Mutations in a minibinder against a Kineococcus ester cyclase

Target, an ester cyclase from Kineococcus (possibly a single domain of it): MSTNQVSTPHQVSTLLQRFALDPWNTGDLDGLDETTGEGYVLRGEPGQGDGTLQDLKDTIATYRSAFPDLTMTVEETIAQDERLAYRWTMRGTHRGDFEGIAPTGRAVTFRGITIVHLCDGEVVEDRYESSSPSTQQQLTGS

Starting binder: SKLVPVRLDENESVFVSEEFLEEMIDLVEEYLEKHPNGEEGLFMSRERAEELLKILREYLEELRQ

All structures and effects below came from calculation, and none was measured in an experiment.

1. E12F changed the binder's second strand, where the glutamate had lain against target R111 and formed a salt bridge with it. The mutant was a better predicted binder than the starting design and became the template. F12 kept the contact with R111 and also reached target R87, W88 and G112. A flat ring can lie along arginine side chains, and this broader packing probably outweighed the lost salt bridge.

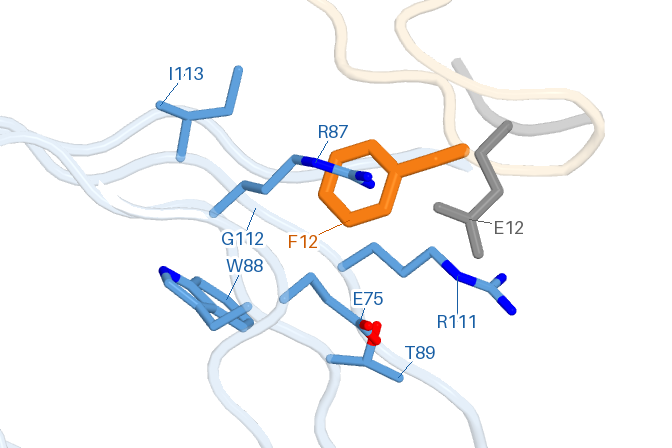
E12F among target R87, W88, R111 and G112, with the old side chain gray, the new one orange and target residues blue. Here and below, any dashes link polar atoms that lie close in one sampled model; some don't hold up in repeat predictions, and the text doesn't count them.

2. F15Y added a hydroxyl to a ring on the same strand that rested on target S132. The modelled interaction got stronger, and the mutation was kept. Y15 still rested on S132, while binder V14 lost contact with target I113. The contacts did not explain the gain.

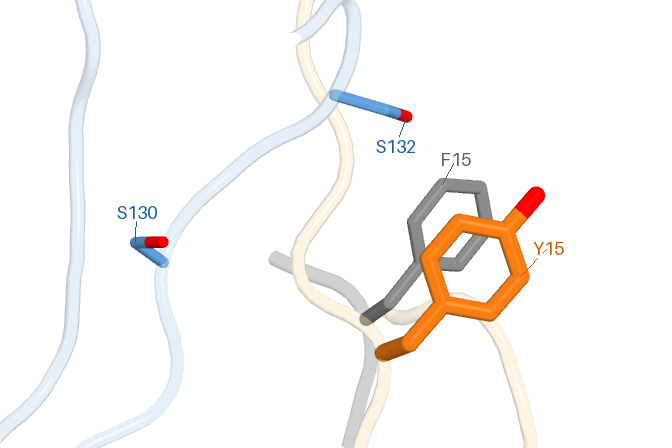
F15Y beside target S130 and S132.

3. E30R and M44K were made together. In the first helix, E30 had touched target Q80 and sat near the like-charged D81; the loop residue M44 had covered target E76 and I78. The calculation disfavored the pair, and the template stayed. Despite the acidic residues nearby, both new side chains only grazed the target, and binder F43 lost target T8, P9 and V12. A new salt bridge from binder D26 to target R83 apparently did not make up for the lost packing.

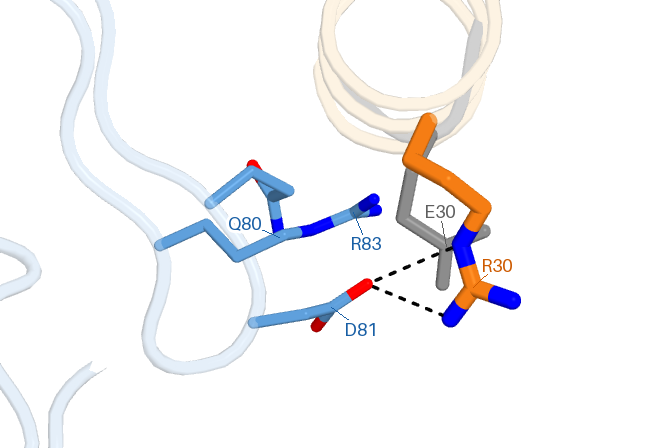
E30R near target Q80, D81 and R83.

4. E30Y replaced the same glutamate, next to target Q80 and D81, with an aromatic residue. Predicted affinity was much lower, and the mutation was dropped. Y30 lay against both residues and hydrogen-bonded to D81, but binder K34 lost its salt bridge to D81 and binder L27 lost Q80. The ring may have displaced contacts worth more than its own.

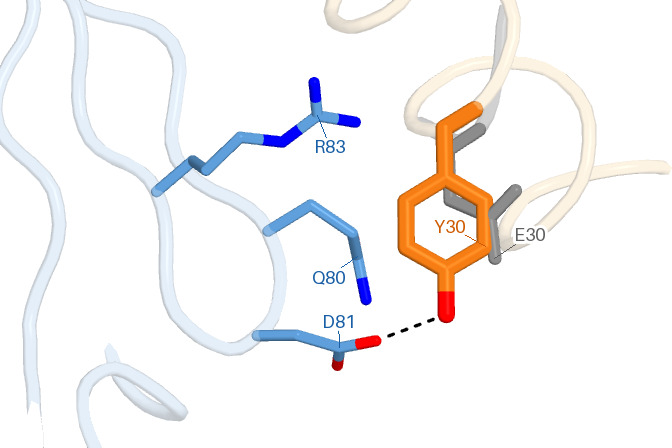
E30Y with target Q80, D81 and R83.

5. F20W enlarged a first-helix residue that sat on I113, I115, R127 and E129 of the target's sheet. This was predicted to weaken binding and was not kept. W20 touched the same residues, with some contacts gained elsewhere, although binder F43 lost target I78. The contacts gave no clear cause; the indole may have been too bulky to sit comfortably.

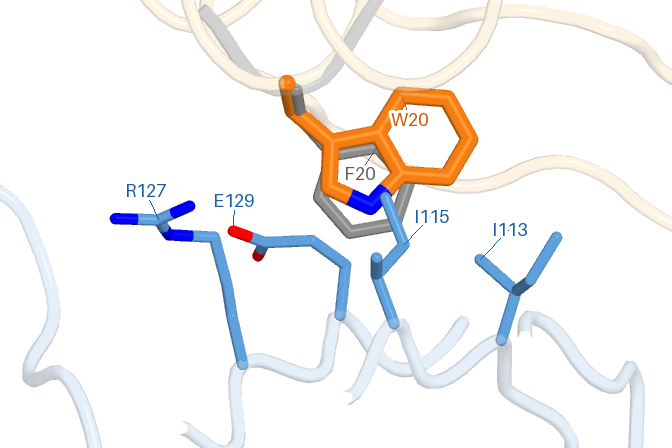
F20W against target I113, I115, R127 and E129.

6. F43Q and M44L altered adjacent loop residues. F43 had spread over target S7, T8, P9, V12, I78 and A79, and M44 over E76 and I78. The mutant was a poorer predicted binder and was set aside. L44 preserved the methionine's contacts and added a backbone hydrogen bond to target T77. Q43 hydrogen-bonded to the backbone of target A79 but left the rest of the patch. Losing the ring was the likelier cause, though neither mutation was tested alone.

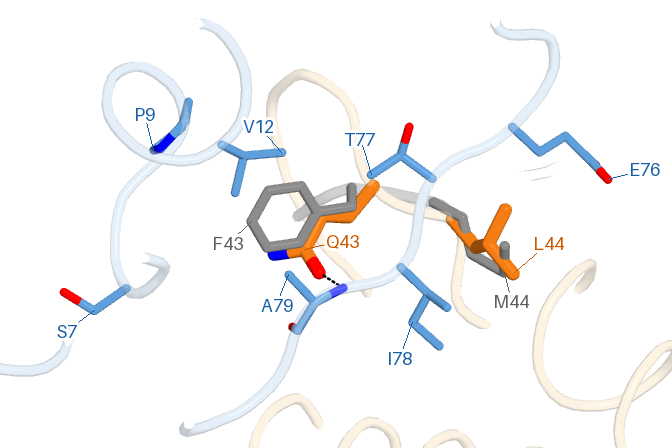
F43Q and M44L near target P9, V12, E76, T77, I78 and A79.

7. V16M lengthened a second-strand residue that lay against target E129. The calculation favored it, and it entered the template. M16 itself only brushed target I113 and E129. Around it, however, binder V14 regained I113, Y15 formed a backbone hydrogen bond with target S130, and E23 formed a salt bridge with target R127. The benefit may have come indirectly, from a better seating of the strand.

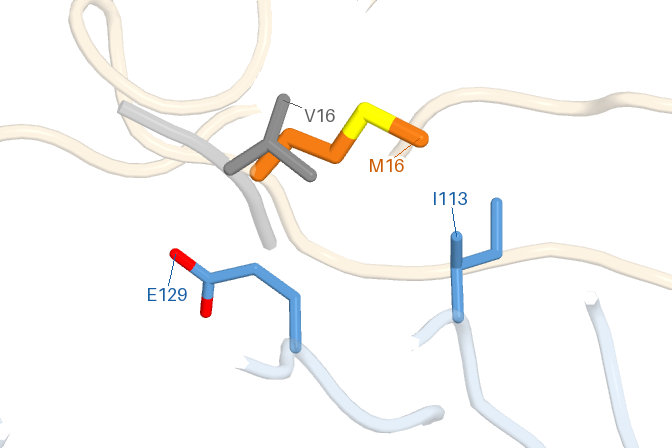
V16M beside target I113 and E129.

8. H35N changed a loop residue just past the first helix that had made only marginal contact with target Q80. Predicted affinity was essentially unchanged, so the template kept H35. N35 hydrogen-bonded to Q80, but such a bond at the edge of an interface competes with water and probably added little.

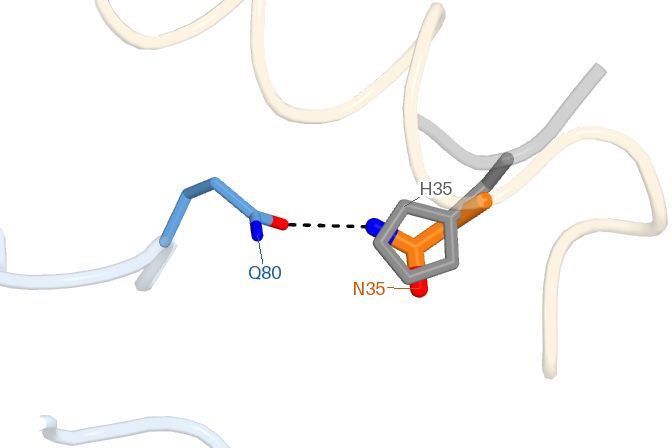
H35N next to target Q80.

9. F20V, D26I and R48K were combined. F20 had covered target I113, I115, R127, Y128 and E129, and D26, also in the first helix, had grazed R83. R48, in the second helix, had paired with target E76 close to the like-charged R87. The modelled interaction became far weaker, and all three were discarded. I26 remained marginal and K48 kept the salt bridge, whereas V20 reached only R127 and E129, and binder Y15 lost its backbone bond to target S130. Uncovering the target's isoleucines was the most plausible cost, though it was not isolated.

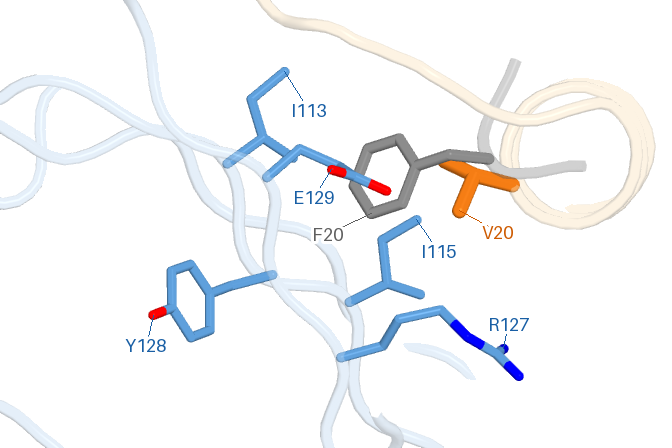
F20V over target I113, I115, R127, Y128 and E129.

10. E19D shortened a first-helix side chain that formed a salt bridge with target R127. The calculation was about neutral on it, and E19 stayed. D19 hardly reached the arginine, which suggested that this salt bridge contributed little.

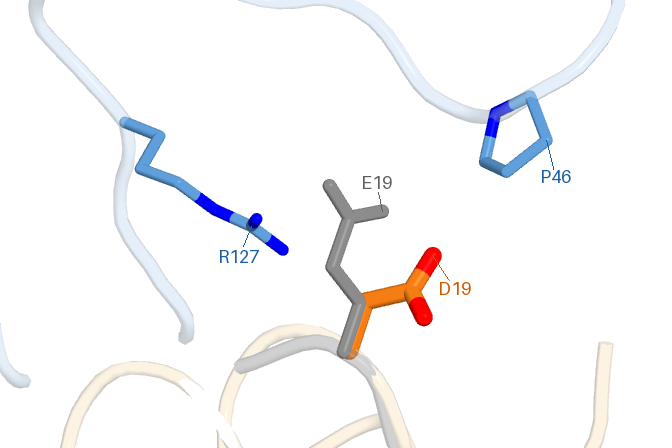
E19D with target P46 and R127.

11. F43Y put a hydroxyl on the loop ring that contacted target T8, P9, V12 and A79. The mutant was about as good a predicted binder as the template, which was retained. Y43 stayed on V12 and A79 and hydrogen-bonded to the backbone of T8, while binder L42 picked up V12. The site seemed to accept either ring, with no net reward for the added bond.

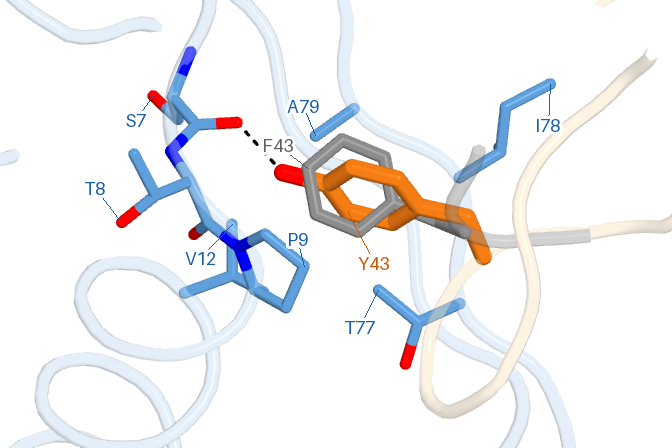
F43Y among target T8, P9, V12 and A79.

12. F12L, F43N and M44H changed both the strand and the loop. F12 had rested on target R87, R111 and G112, F43 on T8, P9, V12 and A79, and M44 on E76 and I78. Together they were predicted to weaken binding greatly, and none was kept. L12 lost G112, and binder D9 lost its salt bridge to target R87. N43 moved to target E75, E76 and T77; it and H44 both hydrogen-bonded to the target backbone. These polar bonds apparently could not replace the aromatic packing, although the loss could not be assigned to one mutation.

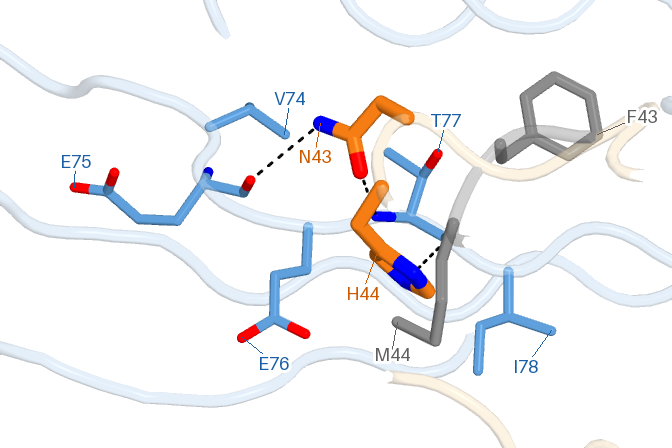
F43N and M44H along target E75, E76, T77 and I78, with the old binder laid onto the new pose.

13. F12Y added a hydroxyl to the ring lying on target R87, R111 and G112. Predicted affinity fell, and the template kept F12. Y12 hydrogen-bonded to R87 but packed only against R111, and binder V14 lost target G112 and I113. Accommodating the hydroxyl may have pulled the ring and its strand from their closer fit.

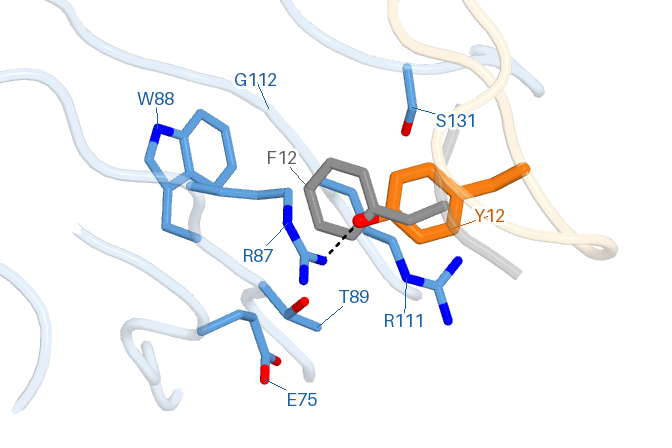
F12Y among target R87, W88, R111 and G112.

14. F12V replaced that ring, and its contacts with target R87, R111 and G112, with a small branched side chain. The calculation disfavored this mutant, and it was dropped. V12 of the binder touched only R111. Hydrophobicity alone was evidently insufficient; the position seemed to need the reach of phenylalanine as well.

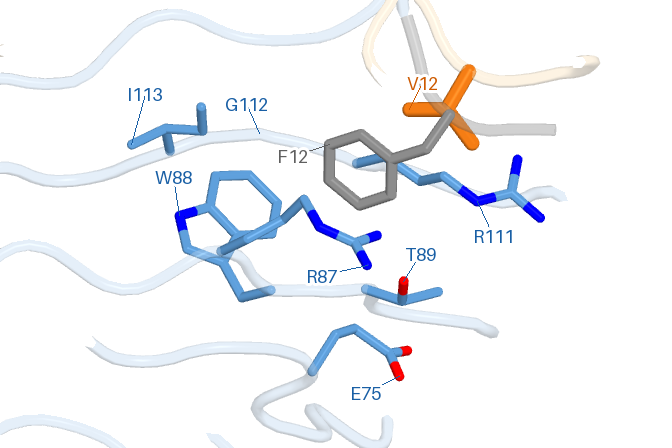
F12V among target R87, R111, G112 and I113.

15. F20Y introduced a hydroxyl where the ring covered target I113, I115, R127, Y128 and E129. The mutant was a much poorer predicted binder and was not carried forward. Y20 hydrogen-bonded to the backbone of I113 but lost Y128, and binder Y15 lost its backbone bond to target S130. As with tryptophan, a larger and more polar ring probably fitted this site badly.

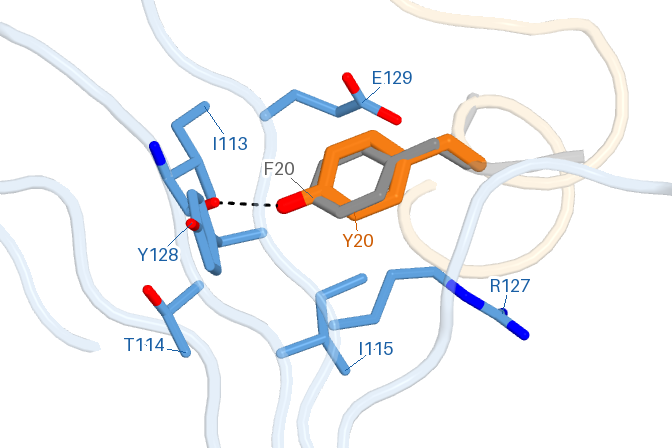
F20Y against target I113, T114, I115, R127, Y128 and E129.

16. F20M and L42P were made together. F20 had sat on target I113, I115, R127, Y128 and E129, while the loop residue L42 had no consistent target contact. The modelled interaction strengthened, and both joined the template. M20 kept all of the ring's partners, and P42 settled on target P9. Binder M24 traded target I115 for I113, and L8 lost I113. A flexible methionine may have fitted the sheet more easily, and proline may have stiffened the loop, but their contributions could not be separated.

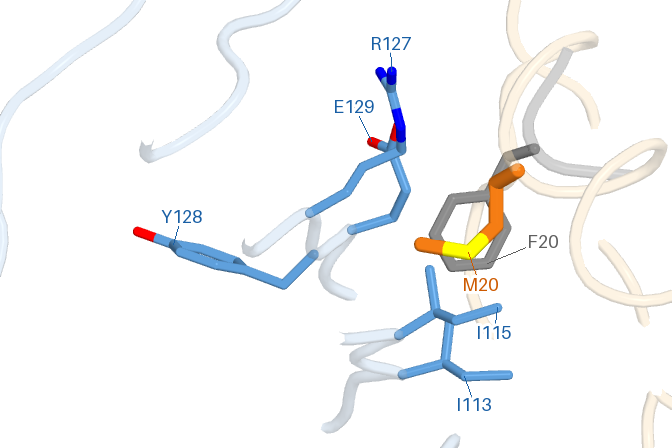
F20M over target I113, I115, R127, Y128 and E129.

17. V14N, Y15S and S17K changed the second strand and the loop after it. V14 had contacted target G112, I113, E129 and S130, Y15 had rested on S132, and S17 had hydrogen-bonded to E129. Predicted affinity dropped sharply, and the template was left as it was. The binder shifted on the target: N14 and S15 made no lasting contact, K17 merely lay against E129, and binder D9 and F12 both lost target R87. The strand had probably lost its anchorage, though no single mutation could be blamed.

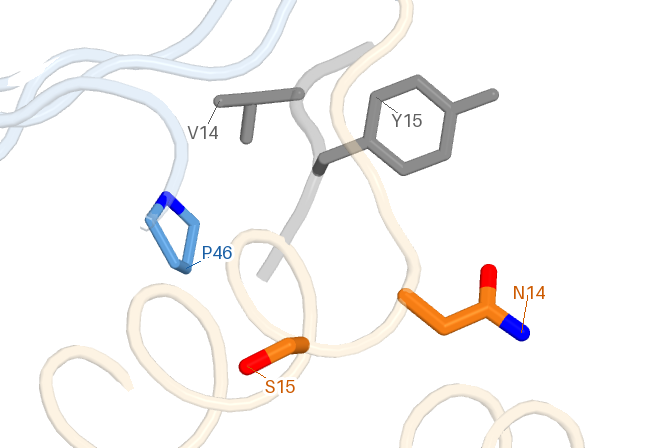
V14N and Y15S with target P46, the old binder laid onto the new pose.

18. D9G, V14E and E30R were combined. D9, in the first strand, had formed a salt bridge with target R87; V14 had touched target G112, I113, E129 and S130; and E30 had lain on Q80 near D81. The set was predicted to weaken binding and was discarded. G9 and R30 hardly met the target, E14 touched only R111, and binder F12 lost R87 and R111. A carboxylate likely suited the site beside I113 and E129 poorly, but the lost salt bridge or R30 could also have contributed.

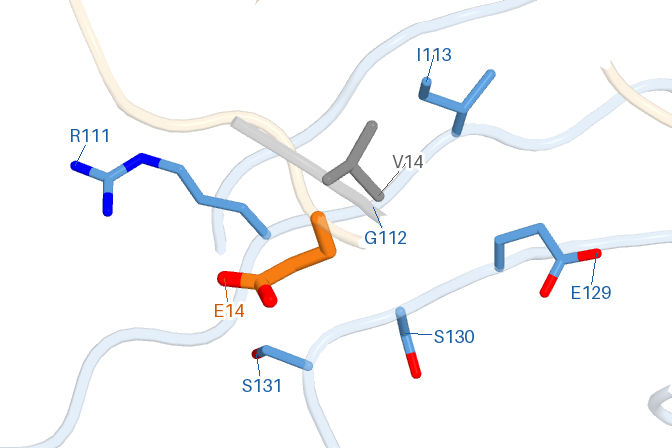
V14E near target R111, G112, I113, E129 and S130.

19. L3M, E23S and E62K were made together. L3, in the N-terminal loop, had brushed target E129, and E62, in the second helix, had no regular target contact. E23, in the first helix, had touched target I115, made hydrogen bonds with R83 and H117 and a salt bridge with R127, and sat near the like-charged E125. The calculation favored the mutant, and all three mutations were kept. M3 lay against E129, S23 retained only I115, and K62 stayed off the target. Added packing or relief of repulsion from E125 may have helped, but neither was isolated.

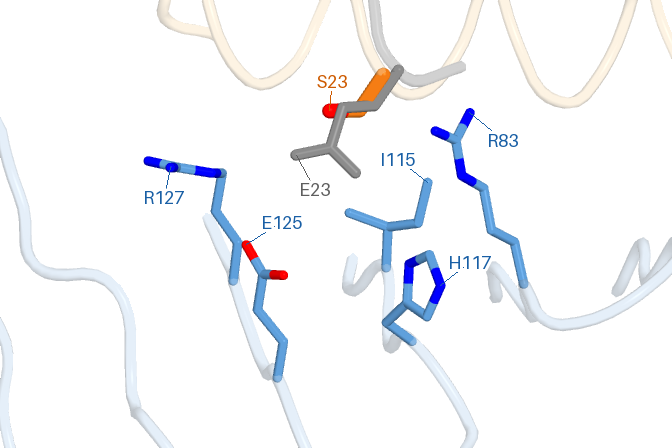
E23S among target R83, I115, H117, E125 and R127.

Mutant 19 was the best design overall. It carried L3M, E12F, F15Y, V16M, F20M, E23S, L42P and E62K, and it was a far better predicted binder than the start, with a confidently modelled interface.

Final binder: SKMVPVRLDENFSVYMSEEMLESMIDLVEEYLEKHPNGEEGPFMSRERAEELLKILREYLEKLRQ

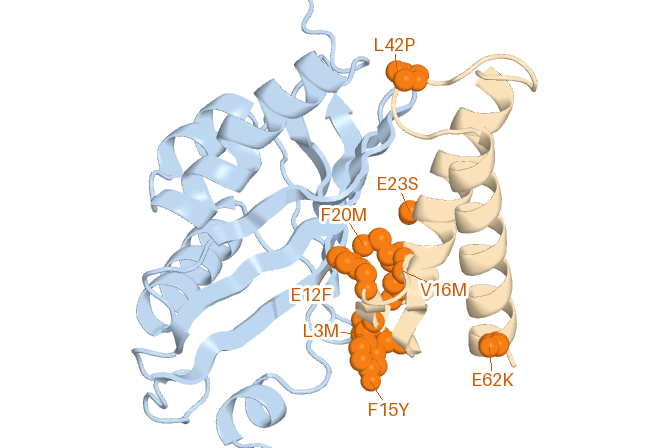
The final complex, with the target pale blue, the binder pale orange and side chains that differ from the start as orange spheres.

On this target, the predictions favored well-fitted nonpolar packing across the sheet and the neighboring N-terminal segment. Binder position 12, on target R87 and R111, did best with phenylalanine, ahead of glutamate, tyrosine and valine. Position 20, on target I113, I115 and R127 to E129, suited phenylalanine or methionine, the latter tested only alongside P42. Tryptophan and tyrosine were disfavored there, as was a mutant containing valine. Position 43 appeared to need an aromatic ring, either phenylalanine or tyrosine, over target V12 and A79.

Around these anchors, the calculation favored Y15 and M16, and it disfavored each combination that made V14 polar or replaced M44. Binder M24, L27 and Y31 covered target I113, A85 and I78 in the final model, and K34 and R48 paired with target D81 and E76, but none was tested alone.

The predictions argued against trading packing for polar contacts, and against a bulky ring at position 30. New hydrogen bonds from positions 12, 20, 30, 35 and 43 brought no predicted gain, while salt bridges at 12, 19 and 23 could be given up without a net predicted loss.